The target is a tail assembly chaperone.

Target sequence: MASFSLDDIRAAAERKYGSTDIEFGGETVRLLNPLRLSKARRDELLAIQDQLGKDEADQAAVMAEAIRCVAESAGAAEKLLKEVGDDLAILAEIFGHYGSSTQAGEASASQG

Starting nanobody, numbered sequentially rather than by an antibody scheme: EVQLVESGGGLVQAGGSLRLSCVASGIDVRKSYLAWYRQPPGNERDWVATIFGKNTYYADSVKGRFTVSRDNAKNTLYLQMNSLEPEDTATYYCWDLFYNIWGQGTLVTVSS

A model of the two together, with the target as the first chain:
């Protein structure tokens, strides 16, 4: 009977549900696959969505908070956000790539 | 239950047009970050277009040919695809960032 270490299992999950890695100026920001996010982080994402529907919404600020919710490192996230600023087109490109990486090859499970 | 359902795919000649629909249930498309992706046969899922708030963004490969829009009254996202090319052949999916939910996909085949 084969056995697996927890570290081997973690490595397999990382390969299947890989992060979106953004590199700039020697920095790397890892945006975690939603299946790797804690429930608290998922709840934070759901809580900020209401702001996107408002006419007065600061949509760049809302999307910046979404990056903070999905980033592995808060410090790296802040460096990325300082570099990107309020550029909604760049934020959309980032999340375009993020969506592509959330399912390695096939639609992943969603609850619902 | 949160659900996204795509429709409108089919076989079309190169140069033709199709409009895809993504009907949302359990979420309000006004508050959502919604995107279209496509997965060409044997390839990874690629970002196509995004809509959130009053903003739309497109991958370079489809800019000027595809238009994303939504009908808030019908809670539906659309992708109008014009000047279709054989390279646009793929299964098209819609995705919501905040719920991390995908539709089942709708197949578009563009014949030369």
């Amino acid at each position: 009977m084969a056995s697996f270490s927890l570290d081997d299992i973690r490595a397999a999950a990382e390969r299947k549900y890989g992060s979106t890695d953004i590199e700039f100026g020697g920095e790397t920001v890892r945006l975690l696959n939603p299946l790797r996010l804690s429930k608290a982080r998922r709840d934070e994402l759901l809580a900020i969505q209401d702001q996107l529907g408002k006419d007065e919404a600061d949509q760049a600020a809302v999307m910046a908070e979404a990056i903070r919710c999905v980033a592995e490192s808060a410090g790296a996230a802040e460096k990325l956000l300082k570099e990107v600023g309020d550029d909604l087109a760049i934020l959309a490109e980032i999340f375009g790539h993020y969506g592509s990486s959330t399912q390695a090859g096939e639609a992943s499970a969603s609850q619902g | 239950e949160v659900q996204l359902v795509e429709s409108g795919g089919g076989l079309v000649q190169a140069g033709g047009s199709l409009r895809l629909s993504c009907v949302a249930s359990g979420i309000d498309v006004r508050k959502s970050y919604l995107a279209w992706y496509r997965q060409p046969p044997g390839n990874e899922r690629d970002w196509v277009a995004t809509i959130f708030g009053k903003n739309t963004y497109y991958a370079d490969s489809v800019k000027g040919r595809f238009t994303v829009s939504r009908d808030n009254a019908k809670n539906t996202l659309y992708l109008q695809m014009n000047s279709l090319e054989p390279e646009d052949t793929a299964t098209y999916y819609c995705w919501d960032l905040f719920y991390n939910i995908w539709g089942q996909g709708t197949l578009v085949t563009v014949s030369s």

All structures and effects on binding described here are computed predictions, and none has been measured.

## Mutant 1: N55T, Y57R

The starting nanobody is the first template. In its CDR2, N55 hydrogen-bonds to target Q59, and Y57 lies against target L88, A89 and A92. Editing both ranks far worse, and no reliable complex is predicted. Charged arginine probably suits this nonpolar patch poorly, though the shorter threonine may share the blame.

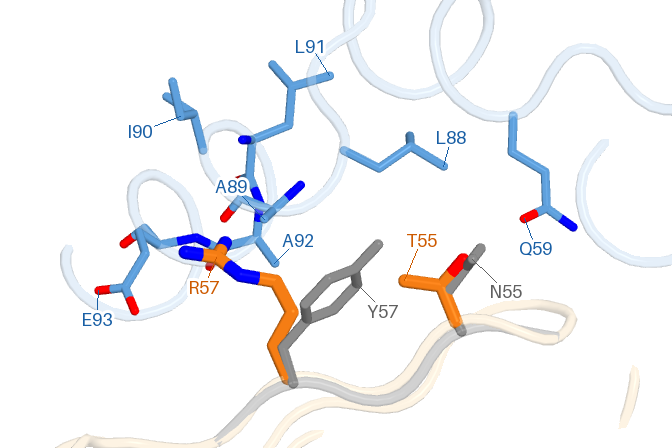
Y57R and N55T overlaid on the template's pose near target Q59, L88, A89 and A92, with old side chains gray, new ones orange and target residues blue. These views use one predicted model apiece and draw its polar contacts as dashes; only those that persist from model to model count as bonds in the text.

## Mutant 2: L97T, I101L

Both edits fall in CDR3, where L97 contacts target F95 and Y98, and I101 has no consistent partner. The result is a large predicted loss, with the binder's placement uncertain. A small polar threonine likely covers the target's aromatic rings less well, but neither edit is tested alone.

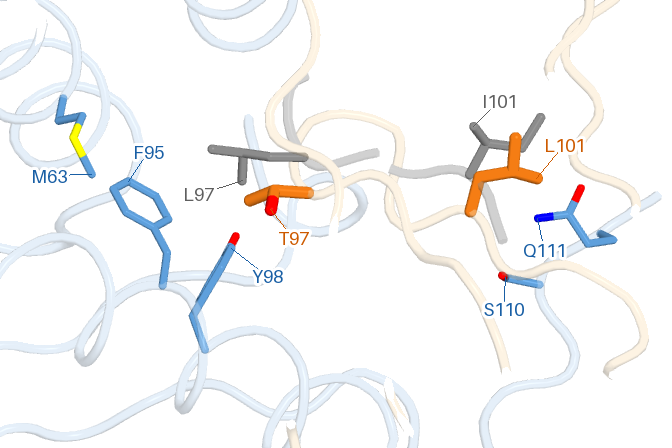
L97T and I101L with target M63, F95 and Y98.

## Mutant 3: R30S

R30, in CDR1, only grazes target G53. Serine here ranks lower and yields no dependable pose. So marginal a contact does not explain the loss.

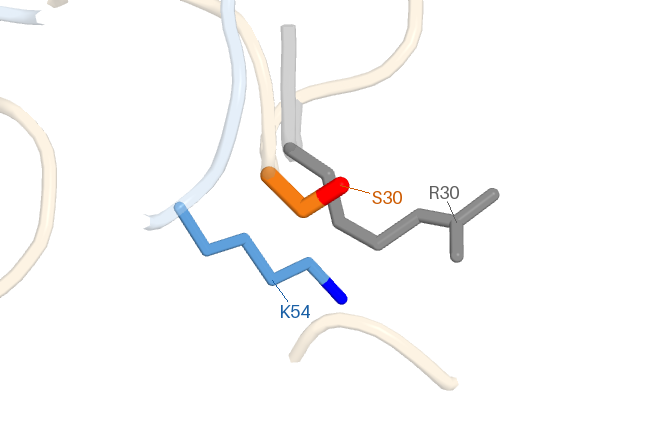
R30S with target K54.

## Mutant 4: F98M

The CDR3 residue F98 rests on target L45, I48, Q49 and L52. With methionine, the modelled interaction gets much weaker and the docking becomes uncertain. Methionine is also hydrophobic, so this helical surface appears to need the broad, rigid ring as well.

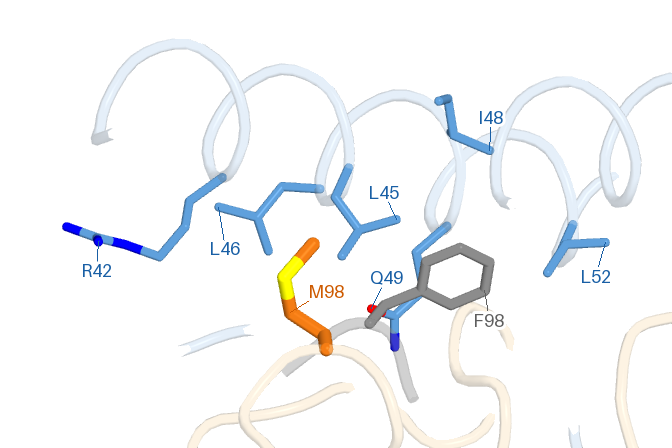
F98M with target L45, I48, Q49 and L52.

## Mutant 5: F52Y, F98I

Binder F52, in CDR2, touches target L52, M63 and L88. It gains a hydroxyl, while F98 gives up the ring that covers target L45, I48, Q49 and L52. The calculation strongly disfavors the pair and finds no convincing pose. Given mutant 4, removing the ring could be enough, leaving the tyrosine's effect unknown.

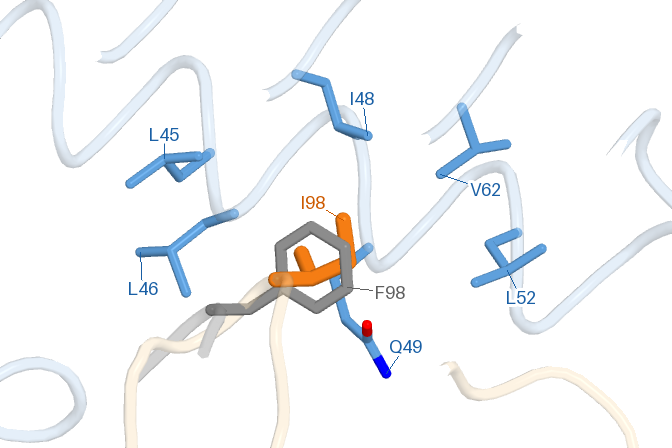
F98I with target L45, I48, Q49 and L52.

## Mutant 6: Y57W

This edit enlarges the binder ring that sits on target L88, A89 and A92. The mutant ranks far lower, without a trustworthy complex. The bulkier indole may not fit so close to the target helix.

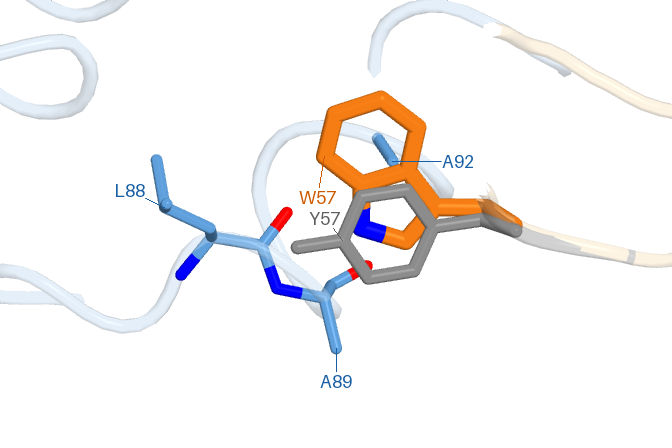
Y57W overlaid on the template's pose, with target L88, A89 and A92.

## Mutant 7: N55D, F98Q

Binder N55, the hydrogen-bond partner of target Q59, becomes acidic, and F98, which lies on target L45, I48, Q49 and L52, becomes an amide. A large predicted loss follows, and the pose is unresolved. Glutamine is presumably a poor cover for leucine and isoleucine, although the aspartate may also contribute.

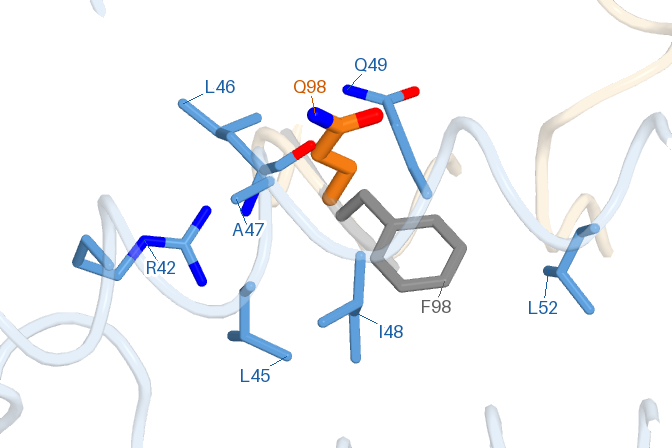
F98Q overlaid on the template's pose, with target L45, I48, Q49 and L52.

## Mutant 8: Y33F, L97G

Y33, in CDR1, contacts target M63 and F95, while binder L97 meets target F95 and Y98. Removing the hydroxyl from one and the side chain from the other ranks far worse, with no reliable placement. Glycine probably leaves a gap and loosens CDR3; the hydroxyl's role cannot be separated.

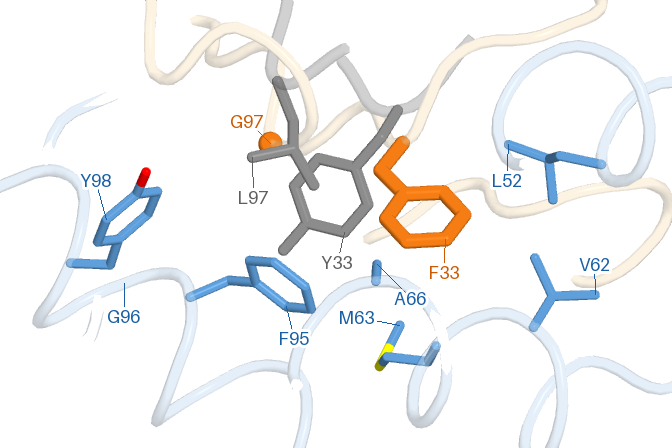
Y33F and L97G with target M63, F95 and Y98.

## Mutant 9: Y57F, L97F

Phenylalanine replaces both binder Y57, on target L88, A89 and A92, and binder L97, on target F95 and Y98. The modelled interaction gets much stronger, and this mutant becomes the template. Binder F57 keeps the same partners, while F97 additionally reaches target L45 and A66. The larger ring plausibly fills a hydrophobic hollow between helices, though shedding the hydroxyl at 57 may also help.

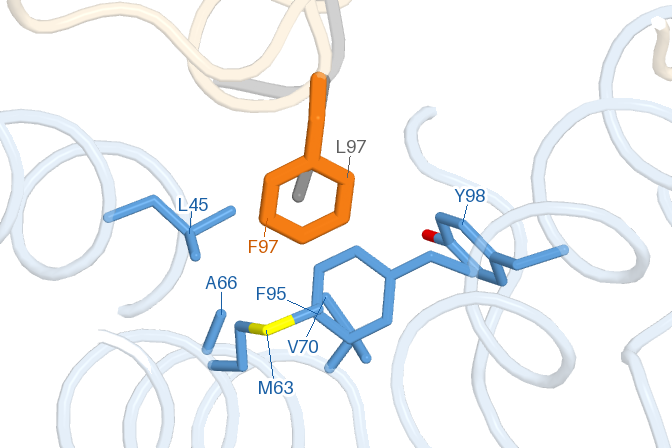
L97F with target L45, M63, A66, V70, F95 and Y98.

## Mutant 10: F52L, Y58N

In the new template, binder F52 touches target L52, Q59, V62 and M63, and its CDR2 neighbor Y58 only brushes target E93. The mutant ranks better, and both edits are carried forward. The new leucine retains target Q59 and M63, and N58 stays peripheral. Elsewhere, binder K31 gains a backbone hydrogen bond to target Q49, and binder F97 reaches target V70. A smaller residue at 52 may let the loops settle, but neither edit is isolated.

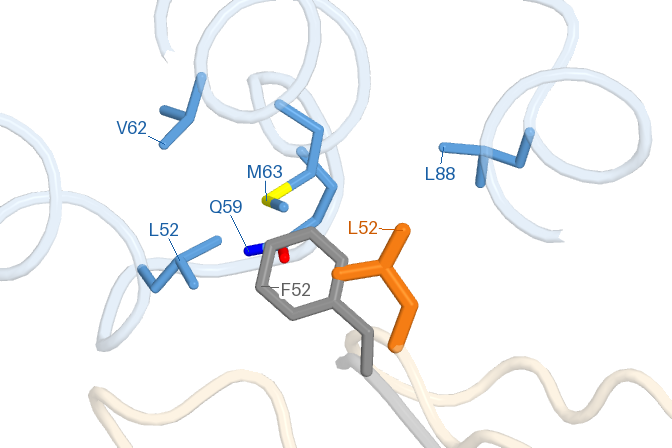
F52L with target L52, Q59, V62, M63 and L88.

## Mutant 11: K31H

K31, in CDR1, forms a salt bridge with target D50, bonds to target Q49 through the backbone and touches target G53. Histidine ranks about the same, so the template keeps lysine. Only the salt bridge disappears, suggesting that this charge pair adds little.

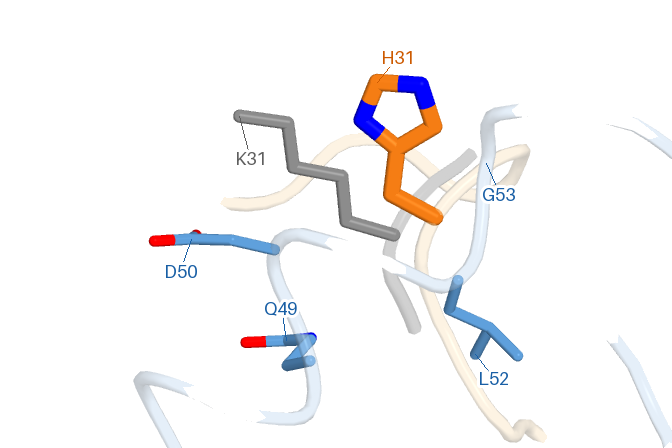
K31H with target Q49, D50, L52 and G53.

## Mutant 12: G53S

Binder G53, in CDR2, makes only glancing contact with target Q59. Serine gives a predicted gain and joins the template. It forms a backbone hydrogen bond with target Q59 and touches target L88, perhaps steadying the loop. These contacts apparently outweigh the loss of two others, between binder K31 and target D50 and between binder L52 and target M63.

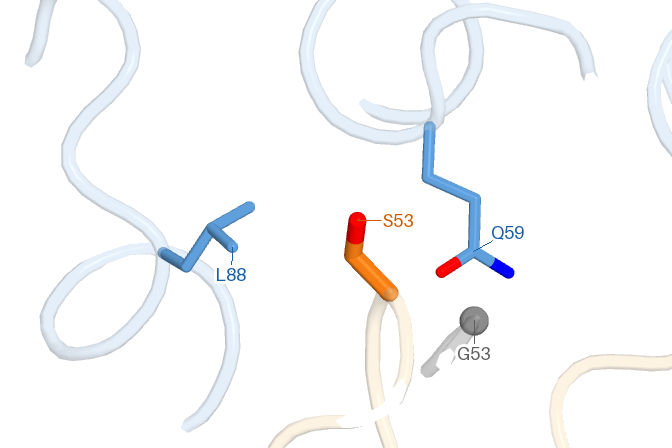
G53S with target Q59 and L88.

## Mutant 13: F57L, F97I

Two binder rings become aliphatic: F57, on target L88, A89 and A92, and F97, now among target L45, M63, A66, V70, F95 and Y98. This mutant ranks far lower. Binder L57 loses target A89, and I97 holds only target F95 and Y98, as the original leucine did. An underfilled hollow is a likely cause, with the edit at 57 possibly adding to it.

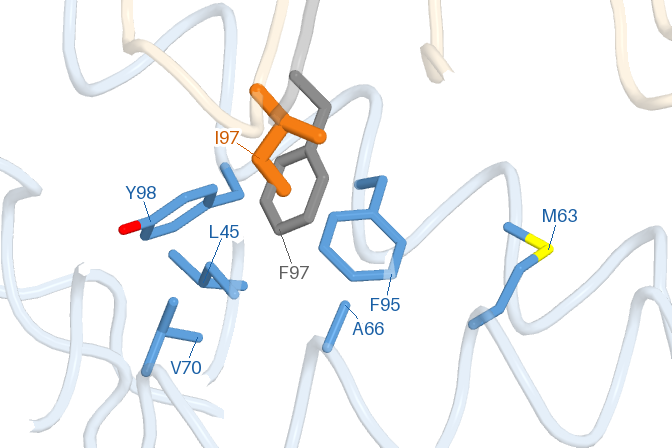
F97I with target L45, M63, A66, V70, F95 and Y98.

## Mutant 14: R30K, Y33P

In CDR1, R30 just skims target L52, and Y33 lies against target M63 and F95. The double edit is strongly disfavored by the calculation. Binder K30 has no stable partner, and P33 touches target L52 and M63 but not F95. New hydrogen bonds form, including one from binder S32 to target Q49, but K31 loses its bond to that glutamine. Proline probably both removes aromatic packing and reshapes the loop, though it is not tested alone.

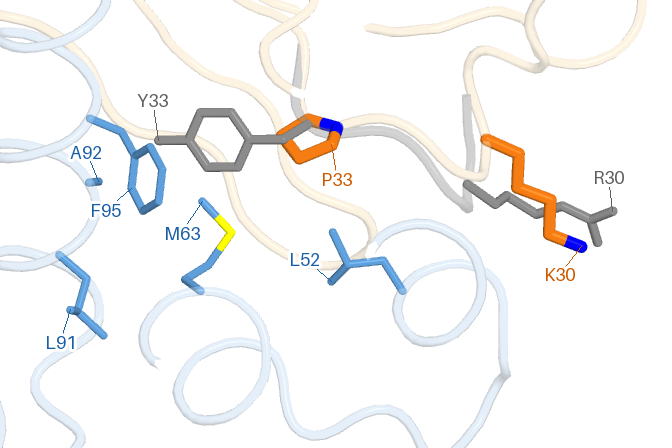
Y33P and R30K with target L52, M63 and F95.

## Mutant 15: F98L, Y99I

Binder F98 now spans target L45, I48, Q49, L52 and M63, and Y99 beside it contacts target L46. With both rings replaced, the modelled interaction is much weaker. Binder I99 still meets target L46, but L98 keeps only target I48 and Q49, and the backbone bonds of binder K31 and S53 vanish. Reduced coverage at 98 is the likelier cause, consistent with mutant 4.

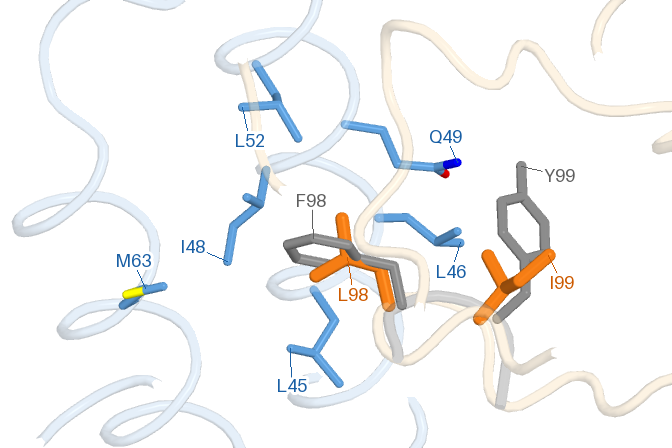
F98L and Y99I with target L45, L46, I48, Q49, L52 and M63.

## Mutant 16: D96Y

D96, in CDR3, has only a faint contact with target Q49. Tyrosine brings a large predicted loss. It hydrogen-bonds to target Q49, and binder N55 bonds to target Q59, but binder K31 and S53 lose their backbone bonds to those same glutamines. The bulky ring may displace the neighboring loops.

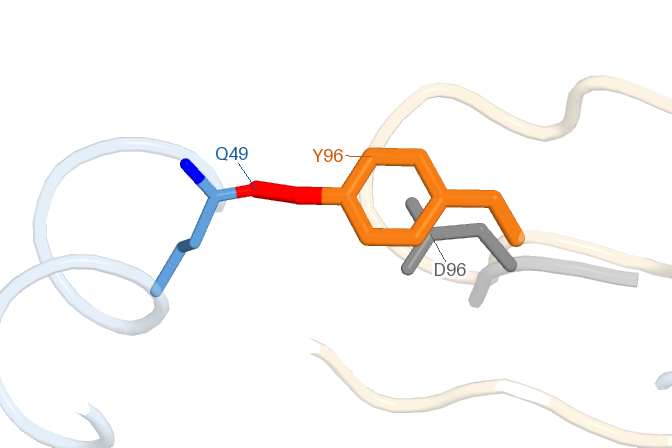
D96Y with target Q49.

## Mutant 17: L52W, F98H

Binder L52, on target Q59, L88 and L91, grows to tryptophan, while F98, on target L45, I48, Q49, L52 and M63, becomes histidine. The pair ranks far worse and cannot be placed with confidence. Histidine's ring may be too small and polar for this surface, and tryptophan may crowd its own site.

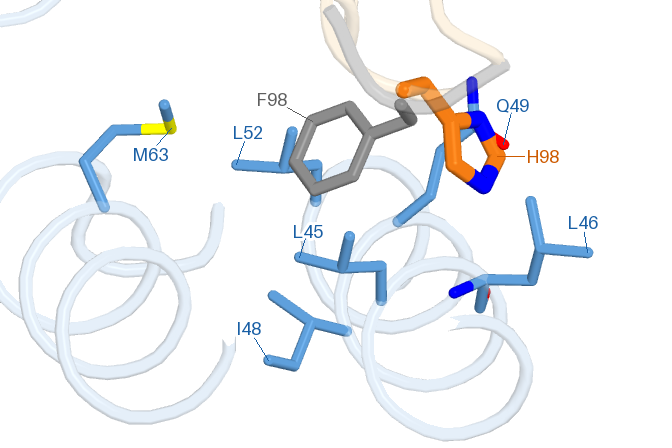
F98H overlaid on the template's pose, with target L45, I48, Q49, L52 and M63.

## Mutant 18: L52W, N58Y

Tryptophan again replaces binder L52, which touches target Q59, L88 and L91, and binder N58, at the fringe of target E93, reverts to tyrosine. The calculation disfavors this mutant by a wide margin. Binder W52 meets target L52, Q59, M63 and L88, but S53 loses target L88 and trades its backbone bond to Q59 for another hydrogen bond. Binder F97 also loses target M63. Y58 remains marginal, so crowding by the indole seems likely, although the reversion could matter too.

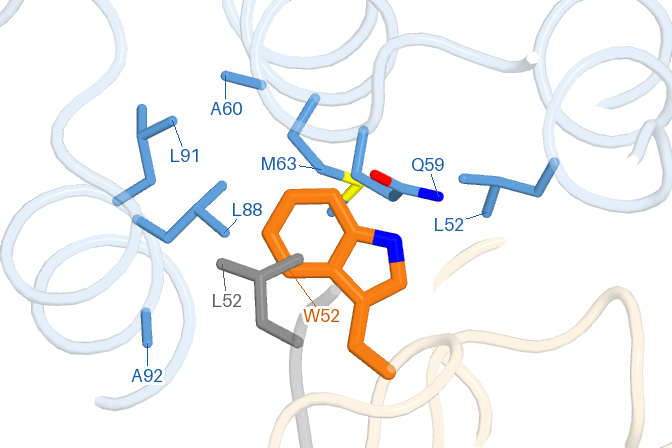
L52W with target L52, Q59, M63, L88 and L91.

## Mutant 19: S32A

S32, in CDR1, lightly touches target Q49 and L52. Alanine ranks lower, and the template stands. Its own contacts are just as light, but neighboring binder K31 loses both its backbone bond to target Q49 and its contact with target G53. The serine hydroxyl may help hold the loop in shape.

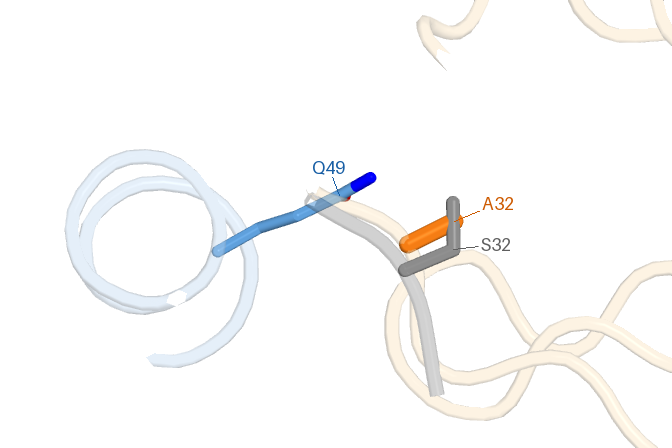
S32A with target Q49.

## The best design

Mutant 12 is the best design overall, carrying F52L, G53S, Y57F, Y58N and L97F. It ranks far better than the start, and its interface is predicted with confidence.

Final sequence: EVQLVESGGGLVQAGGSLRLSCVASGIDVRKSYLAWYRQPPGNERDWVATILSKNTFNADSVKGRFTVSRDNAKNTLYLQMNSLEPEDTATYYCWDFFYNIWGQGTLVTVSS

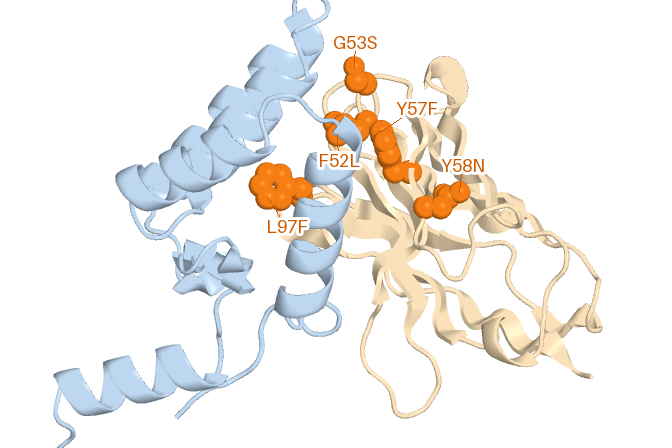
The final complex, with the target pale blue, the binder pale orange and side chains that differ from the start as orange spheres.

## What the predictions favor

The predictions favor phenylalanines at binder positions 97 and 98. F97 fills the hollow lined by target L45, M63, A66, V70, F95 and Y98, while F98 covers target L45, I48, Q49, L52 and M63. Every mutant that trades either ring for a flexible, aliphatic or polar side chain ranks far lower, although most carry a second edit.

Around this core, the favored binder has phenylalanine at 57 against target L88, A89 and A92, and tyrosine at 33 against target M63 and F95. It pairs a medium-sized leucine at 52 with serine at 53, which adds a backbone bond to target Q59. Framework residues Y37, R45, W47, W95 and W102 contact the target between E93 and S100, but none is varied here.

The calculations argue against tryptophan at binder position 57 and probably 52, tyrosine at 96, and trimming R30 to serine or S32 to alanine despite their sparse contacts. The salt bridge to target D50 appears dispensable, and close hydrophobic fit with undisturbed loops seems to count for more.